The target is a STAS/SEC14 domain-containing protein from Alphaproteobacteria.

Target sequence: MNLRLQPVQVATGSDDQESQLVFHEGFLVAVLVRLSDEHGADIGKWFLEAGFGRVDDPNPPIFADLDEAQAWITSQLA

Starting antibody Fv, numbered sequentially along each chain: VH: QVQLLESGAVLARPGTSVKISCKASGFLFIIAYIHWVKQRPGQGLEWIGGNNALSGTTMYDPKFQGRVTITADTSTSTVFMELSSLRSEDTAVYYCARFRFSGFAYWGQGTLVTVSS VL: DIQMTQSPSSLSASVGDRVTITCKASQDISNDLSWYQQKPEKAPKSLIYYADRLADGVPSRFSGSGSGTDYTLTISSLQPEDFATYYCLQSYSLPYTFGGGTKVEIK

Predicted starting complex, target first:
């Protein structure tokens, strides 16, 4: 399953602004945001800021990196 | 700068309805989960429910299901909570709060609803 | 529903004291536990998320610990501005539930 990532900035209301839009078969399925310096041990990890359809999670996870995030998103779409 | 600005205090009679609002600013509204929390005078905090405007996901504590409706207007970045069939035990401060990172990162100032017979 | 048992319900302490507040969940909540401070007539303020992560702008004298069913908020050296009521919240399973609160009073 191939995901396409597109870098953007998302207005989260925080320093967590560096983001990736995640597409599956031309559909936007997730917005991932990189965690800023304010997050201590989680600095540079990726947060599921939004998920759509099967990827929607009302208590979204934090991922160690984009590879882990993409694996998780793929598992939700399966 | 994140703000959640709630509507003003309400005085209501038993058996009526109230609809209060929570206007968000300083972040992209449509991706956010906005929840409502009740606090009776001198009492603790109680979760009511939450909503994500884009996905349409809406959640309620079963204790409030059937009497509470949470809706959103993306054009004004505003979440609403309507509580019907008001009773004296509904007298409380109602907070809206933004859910992020398994908790409520930002809170409104609270709306006092007073139900008097 | 997950029941959150918070203790003590109140305590009195002096400035400089180490203060410990606990929350016990009726089941494993996998660190989906947050802590809030509320002063009279004010909205709650986030202190700790994911059991042990300090929220932005919160002084380092606050810390969270625990896992499974048992979680702790610690104030290492109580300050006058820490006079408040503290709540835990589980966000592991709907409906989300708060602990009953702990009122911290200064002697």
């Amino acid at each position: 399953m191939n995901l396409r990532l597109q870098p953007v900035q998302v207005a989260t209301g925080s320093d967590d602004q560096e983001s990736q839009l995640v597409f599956h078969e031309g559909f936007l399925v997730a917005v991932l945001v990189r965690l800023s310096d304010e997050h201590g041990a989680d600095i540079g990890k990726w947060f599921l800021e939004a998920g759509f359809g099967r990827v929607d999670d009302p208590n979204p996870p934090i991922f160690a990196d984009l590879d882990e995030a993409q694996a998780w998103i793929t598992s939700q779409l399966a | 700068q994140v703000q959640l600005l709630e509507s003003g205090a309400v005085l209501a009679r038993p058996g009526t309805s109230v609809k209060i609002s929570c206007k968000a600013s300083g972040f992209l509204f449509i991706i956010a989960y906005i929840h409502w929390v009740k606090q009776r005078p001198g009492q603790g905090l109680e979760w009511i429910g939450g909503n994500n405007a884009l996905s349409g996901t809406t959640m309620y504590d079963p204790k409030f299901q059937g009497r509470v409706t949470i809706t959103a207007d993306t054009s004004t970045s505003t979440v609403f909570m309507e509580l019907s069939s008001l009773r004296s035990e509904d007298t409380a401060v109602y907070y809206c709060a933004r859910f992020r990172f398994s908790g409520f990162a930002y809170w409104g100032q609270g709306t006092l609803v007073t139900v008097s017979s | 529903d997950i029941q959150m048992t918070q203790s003590p319900s109140s305590l009195s302490a002096s400035v400089g004291d180490r203060v410990t507040i606990t929350c016990k969940a009726s089941q494993d909540i996998s660190n989906d536990l947050s802590w809030y401070q509320q002063k009279p007539e004010k909205a709650p303020k986030s202190l700790i998320y994911y059991a042990d992560r300090l929220a932005d702008g919160v002084p380092s004298r606050f810390s969270g610990s625990g896992s499974g069913t048992d979680y702790t908020l610690t104030i290492s050296s109580l300050q006058p501005e820490d006079f408040a009521t503290y709540y835990c919240l589980q966000s592991y399973s709907l409906p989300y539930t708060f602990g009953g609160g702990t009122k911290v009073e200064i002697k």

All structures were modelled, and the effects on binding were predicted from them rather than measured.

The first round changed heavy phenylalanine 27 to threonine and heavy leucine 54 to methionine. Predicted affinity was lower. The ring had rested on target Thr12, whereas the threonine hydrogen-bonded to the backbone of target Ala11. Methionine kept the contact with target Phe52. However, heavy Leu28 lost its own backbone bond to Ala11, and heavy Ile31 left target Glu49 and Ala50, which suggested a displaced CDR-H1 loop. The starting design remained the current lead.

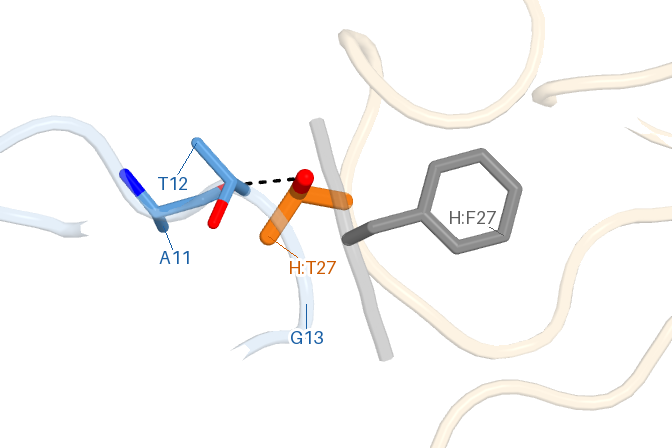
Heavy phenylalanine 27 to threonine beside target Ala11, Thr12 and Gly13, with the old side chain gray, the new one orange and target residues blue. Dashes in these pictures mark polar contacts in a single prediction; the text follows the consensus of the predictions, so the two can differ.

Round two combined heavy phenylalanine 101 to leucine with light tyrosine 96 to tryptophan, and predicted affinity was higher. At the CDR-H3 position, leucine kept target Leu35 and Phe47 and exchanged His39 for Ile62, plausibly suiting this hydrophobic patch. In CDR-L3, tryptophan lay against target Pro58, which tyrosine had only grazed. Light Asp32 and Ser91 also gained hydrogen bonds to target Asn59. Both substitutions entered the current lead, their separate contributions unknown.

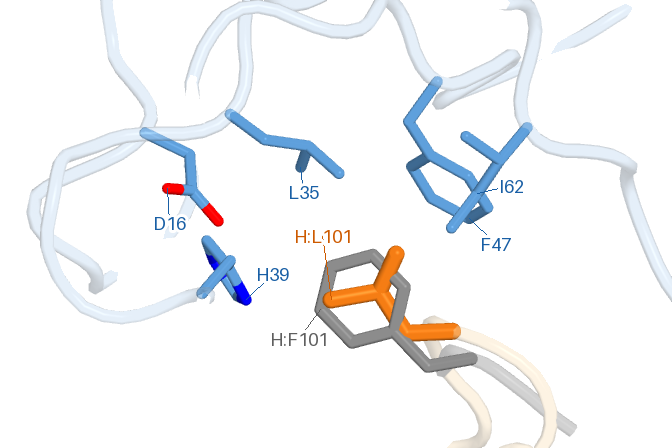
Heavy phenylalanine 101 to leucine among target Leu35, His39, Phe47 and Ile62.

Next came heavy threonine 57 to tyrosine and heavy arginine 100 to serine, with far lower predicted affinity. The variant could not be placed reliably on the target. Thr57 had hydrogen-bonded to target Asp56, while Arg100 had lain against target Phe47 and formed salt bridges with Asp16 and Glu49. A short, neutral serine could hardly replace that reach and charge, although the bulky tyrosine may have contributed.

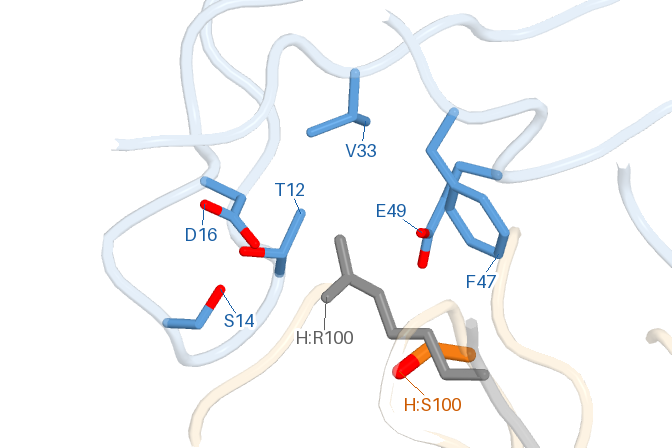
Heavy arginine 100 to serine near target Asp16, Phe47 and Glu49.

Changing light aspartate 56 to histidine and light tryptophan 96 to leucine lowered predicted affinity. Histidine removed a negative charge near target Glu38 but scarcely touched that residue. Leucine failed to hold the ring's contact with target Pro58, and light Ser91 lost a hydrogen bond to target Asn59. These losses may have outweighed any relief of repulsion.

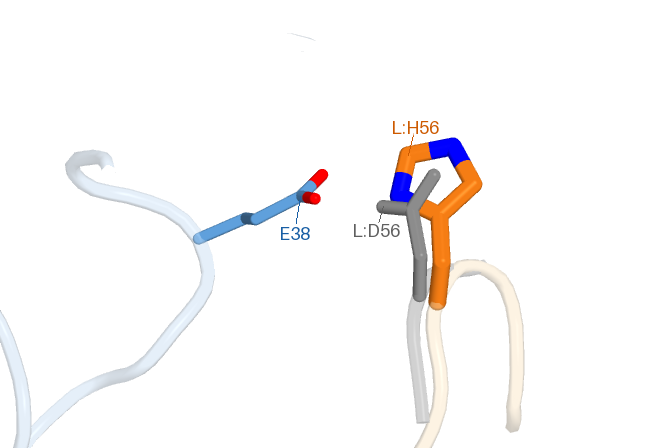
Light aspartate 56 to histidine beside target Glu38.

In round five, heavy serine 55 to isoleucine accompanied heavy arginine 98 to histidine. Predicted affinity was much lower. Isoleucine replaced a hydrogen bond to target Asp56 with packing against Asp56 and Phe52. Histidine, shorter than arginine and mostly neutral, kept neither the salt bridge to target Glu49 nor the bond to the backbone of Thr12. Both acidic residues thus lost a polar partner, a likely cost.

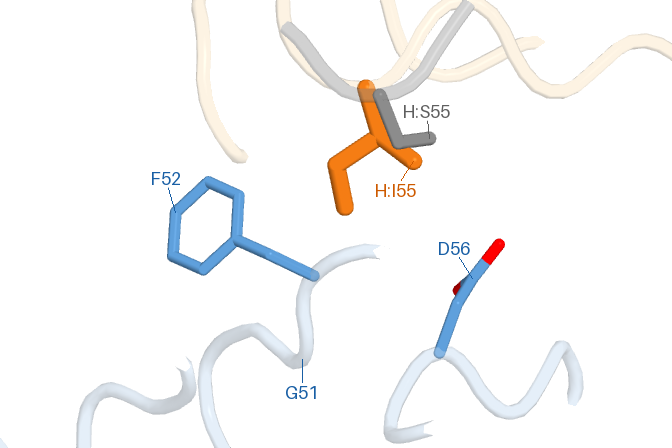
Heavy serine 55 to isoleucine near target Gly51, Phe52 and Asp56.

Heavy tyrosine 33 to aspartate, together with heavy leucine 101 to threonine, also gave far lower predicted affinity. No dependable binding arrangement emerged, so only the old contacts offered clues. Aspartate would put a negative charge where tyrosine had hydrogen-bonded to target Asp56. Threonine would offer a smaller, more polar surface to target Leu35, Phe47 and Ile62.

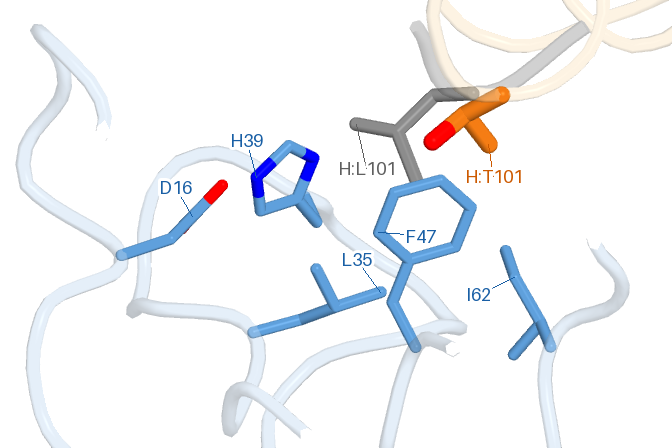
Heavy leucine 101 to threonine, overlaid on the earlier design's pose, near target Leu35, Phe47 and Ile62.

The seventh round paired heavy isoleucine 31 to leucine with light serine 91 to arginine. Predicted affinity fell sharply. Leucine retained target Ala50 but lost Glu49. Arginine preserved serine's hydrogen bonds to target Asn59, yet light Trp96 left target Pro58, and heavy Leu101 left target Ile62. The long side chain may have crowded its neighbours.

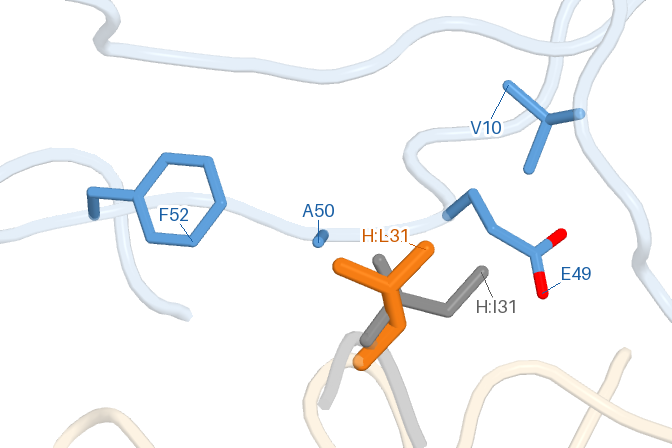
Heavy isoleucine 31 to leucine beside target Glu49, Ala50 and Phe52.

With light arginine 53 to tyrosine and light aspartate 56 to asparagine, predicted affinity was lower. Tyrosine contacted target Ala41 and hydrogen-bonded to Asp42, but gave up arginine's salt bridge there. Asparagine only brushed target Glu38, and light Tyr50 lost its hold on target Pro60 and Ile62. Removing the repulsions with target Lys45 and Glu38 apparently did not compensate.

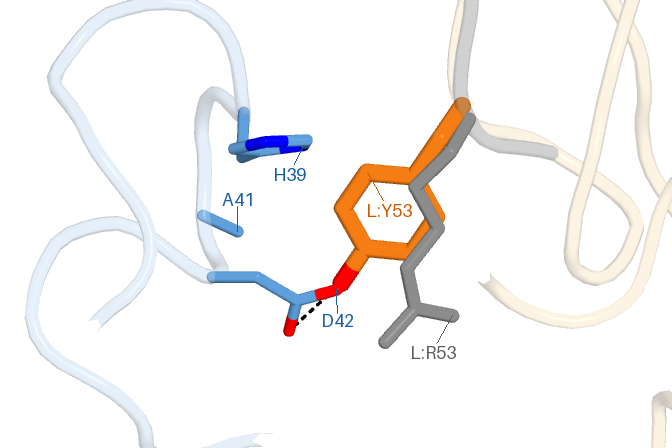
Light arginine 53 to tyrosine near target His39, Ala41 and Asp42.

Round nine introduced heavy tyrosine 33 to phenylalanine and light tyrosine 50 to arginine, and predicted affinity dropped. Lacking the hydroxyl, phenylalanine lost the bond to target Asp56 and rested on Pro58 instead. Arginine stayed against target Ile62 but no longer bonded to the backbone of Pro60. At both positions, packing alone may have been insufficient.

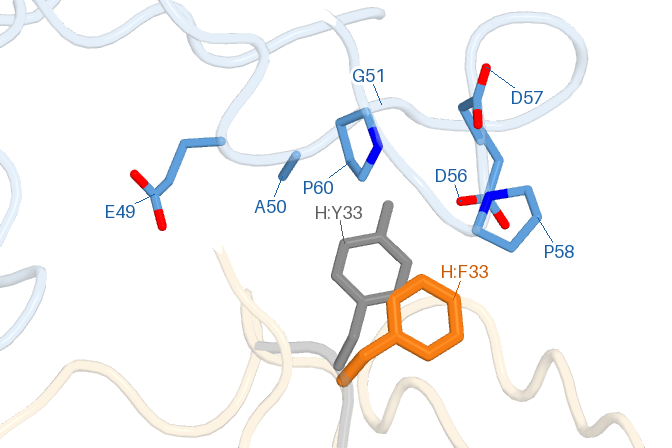
Heavy tyrosine 33 to phenylalanine near target Asp56, Pro58 and Pro60.

Substituting heavy glycine 26 to tyrosine and light tyrosine 49 to histidine made predicted affinity far lower. The new tyrosine, like glycine, merely skimmed target Gly13, while the adjacent heavy Phe27 lost target Thr12. Histidine dropped the framework tyrosine's hydrogen bond to target His39, and light Tyr50 lost target Pro60 and Ile62. Each substitution seemed to unsettle its neighbour.

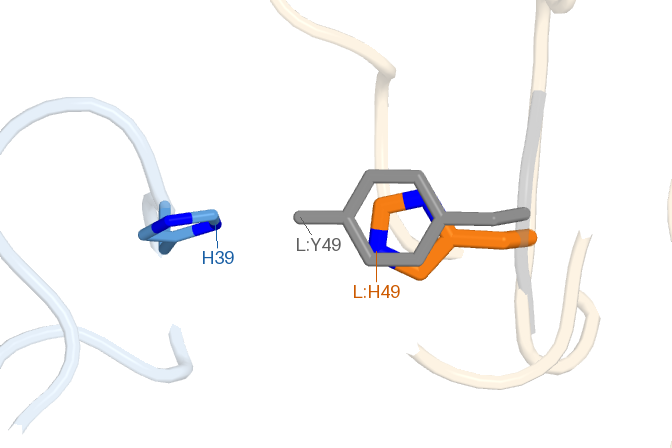
Light tyrosine 49 to histidine beside target His39.

The following round tested light aspartate 56 to leucine and light serine 91 to aspartate. Predicted affinity declined. Leucine replaced the repulsion with packing against target Glu38, and the new aspartate maintained the bonds to target Asn59. As with arginine at position 91, however, light Trp96 lost target Pro58, suggesting that a larger, charged residue fitted poorly there.

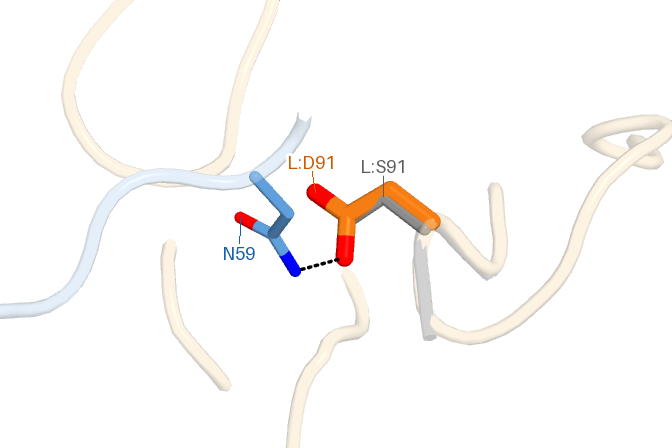
Light serine 91 to aspartate beside target Asn59.

For heavy phenylalanine 99 to tyrosine with light aspartate 56 to tyrosine, predicted affinity was again lower. Heavy Tyr99 added a hydrogen bond to its packing on target Asn59, and light Tyr56 leaned on target Glu38. Meanwhile, light Ser91 lost a bond to Asn59, and light Tyr50 lost target Pro60 and Ile62. The added hydroxyl may simply have displaced an existing partner.

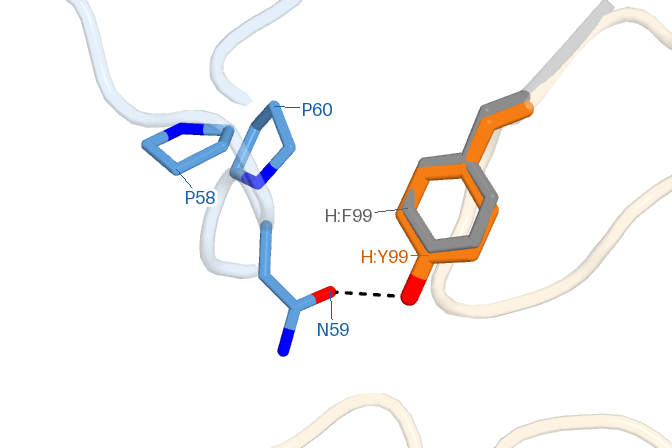
Heavy phenylalanine 99 to tyrosine near target Pro58, Asn59 and Pro60.

Lower predicted affinity also followed light aspartate 32 to serine and light tryptophan 96 to methionine. Serine kept the hydrogen bond to target Asn59. Methionine, like leucine before it, made no lasting target contact, although light Leu94 now reached target Pro58. Heavy Phe99 also came away from Asn59. Both replacements of Trp96 were consistent with a preference for a broad ring against the proline.

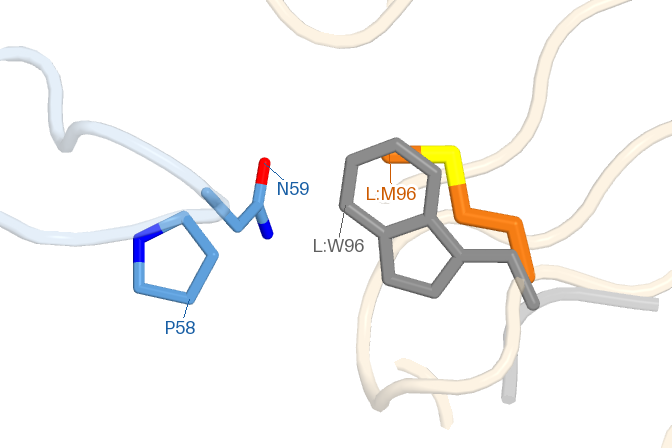
Light tryptophan 96 to methionine beside target Pro58 and Asn59.

Round fourteen made heavy leucine 54 to isoleucine and light aspartate 32 to leucine. Predicted affinity rose. Isoleucine stayed on target Phe52, and heavy Ile31 gained target Thr12. Light Leu32 gave up the hydrogen bond to target Asn59, and light Tyr50 lost its bond to target Pro60. The contacts did not readily explain the gain, though shedding a charge near this acidic target might have helped. Both substitutions joined the current lead.

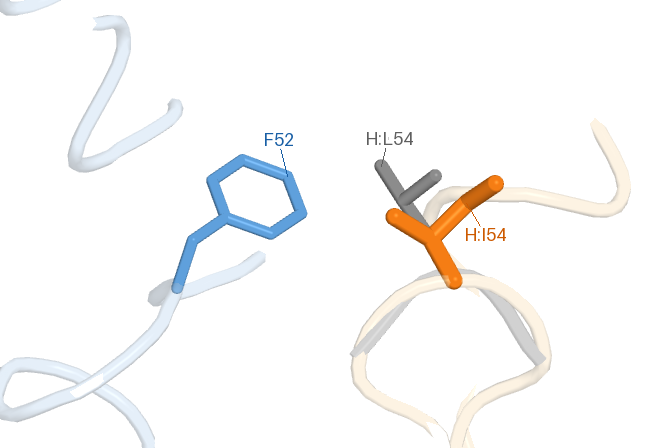
Heavy leucine 54 to isoleucine beside target Phe52.

Heavy asparagine 52 to arginine with light serine 91 to alanine left predicted affinity essentially unchanged. Where asparagine had made no stable contact, arginine formed a salt bridge with target Asp56, bonded to the backbone of Gly51 and lay against Phe52. But heavy Ser55 lost its bond to target Asp56, and alanine retained only its backbone bond to target Asn59. Gains and losses apparently cancelled, and neither substitution was kept.

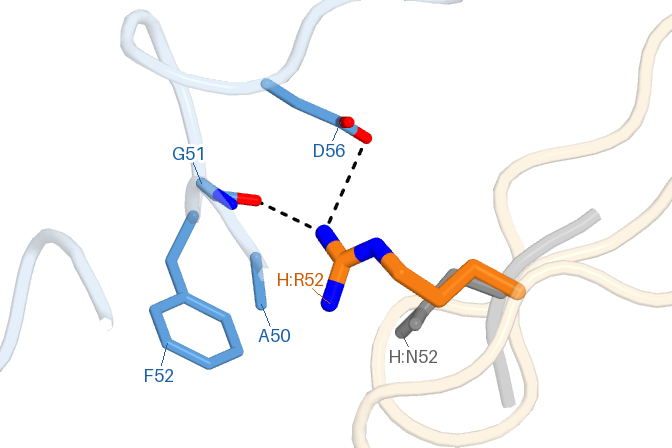
Heavy asparagine 52 to arginine near target Gly51, Phe52 and Asp56.

When heavy methionine 59 to glycine was combined with light serine 91 to alanine, predicted affinity was higher. Glycine gave up methionine's contact with target Pro58, but heavy Thr58 took it over. Heavy Ser55 switched from target Asp56 to the backbone of Gly51, and heavy Tyr106 bonded to the backbone of target Gly13. Alanine again kept the backbone bond to target Asn59. Removing methionine may have let CDR-H2 settle differently, although neither substitution was tested alone. Both were carried forward.

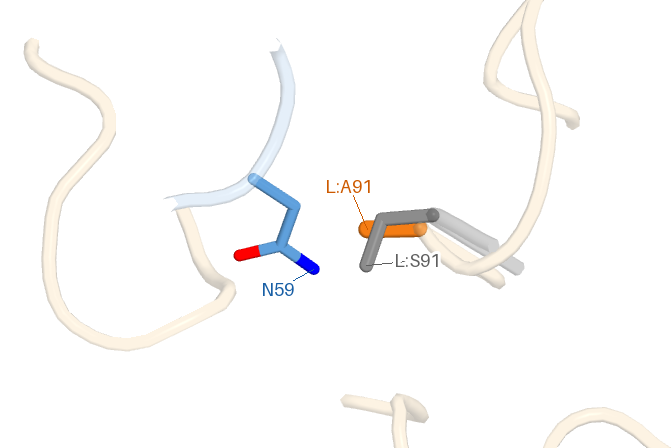
Light serine 91 to alanine beside target Asn59.

This variant was the best overall, with a confidently modelled interface and far higher predicted affinity than the start. It carried heavy Ile54, Gly59 and Leu101 and light Leu32, Ala91 and Trp96.

Final sequence: VH: QVQLLESGAVLARPGTSVKISCKASGFLFIIAYIHWVKQRPGQGLEWIGGNNAISGTTGYDPKFQGRVTITADTSTSTVFMELSSLRSEDTAVYYCARFRLSGFAYWGQGTLVTVSS VL: DIQMTQSPSSLSASVGDRVTITCKASQDISNLLSWYQQKPEKAPKSLIYYADRLADGVPSRFSGSGSGTDYTLTISSLQPEDFATYYCLQAYSLPWTFGGGTKVEIK

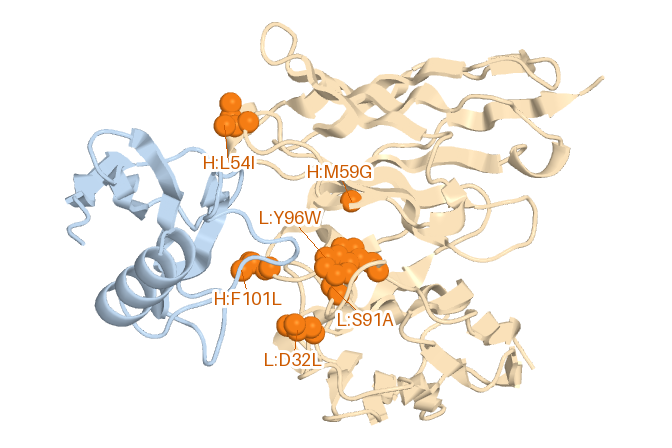
The final complex, with the target pale blue, the binder pale orange and side chains that differ from the start as orange spheres.

Although substitutions were always paired, the predictions favored a consistent pattern. Long, positive side chains at heavy 98 and 100 and light 53 met target Glu49, Asp16 and Asp42. Tyrosines at heavy 33 and light 49 supplied hydrogen bonds to target Asp56 and His39. Branched hydrophobic residues suited heavy 101, against target Leu35, Phe47 and Ile62, and heavy 54, against target Phe52. Around target Pro58 and Asn59, the models preferred tryptophan at light 96 and a small, neutral residue at light 91, with heavy Phe99 and Ser102 also holding Asn59.

The predictions argued against shortening those arginines, making heavy 101 polar, enlarging light 91, or disturbing heavy 26 to 28 beside target Ala11 and Thr12. No variant that removed the apparent repulsion at light Asp56 improved predicted affinity, and a new contact seldom helped when it came at a neighbour's expense.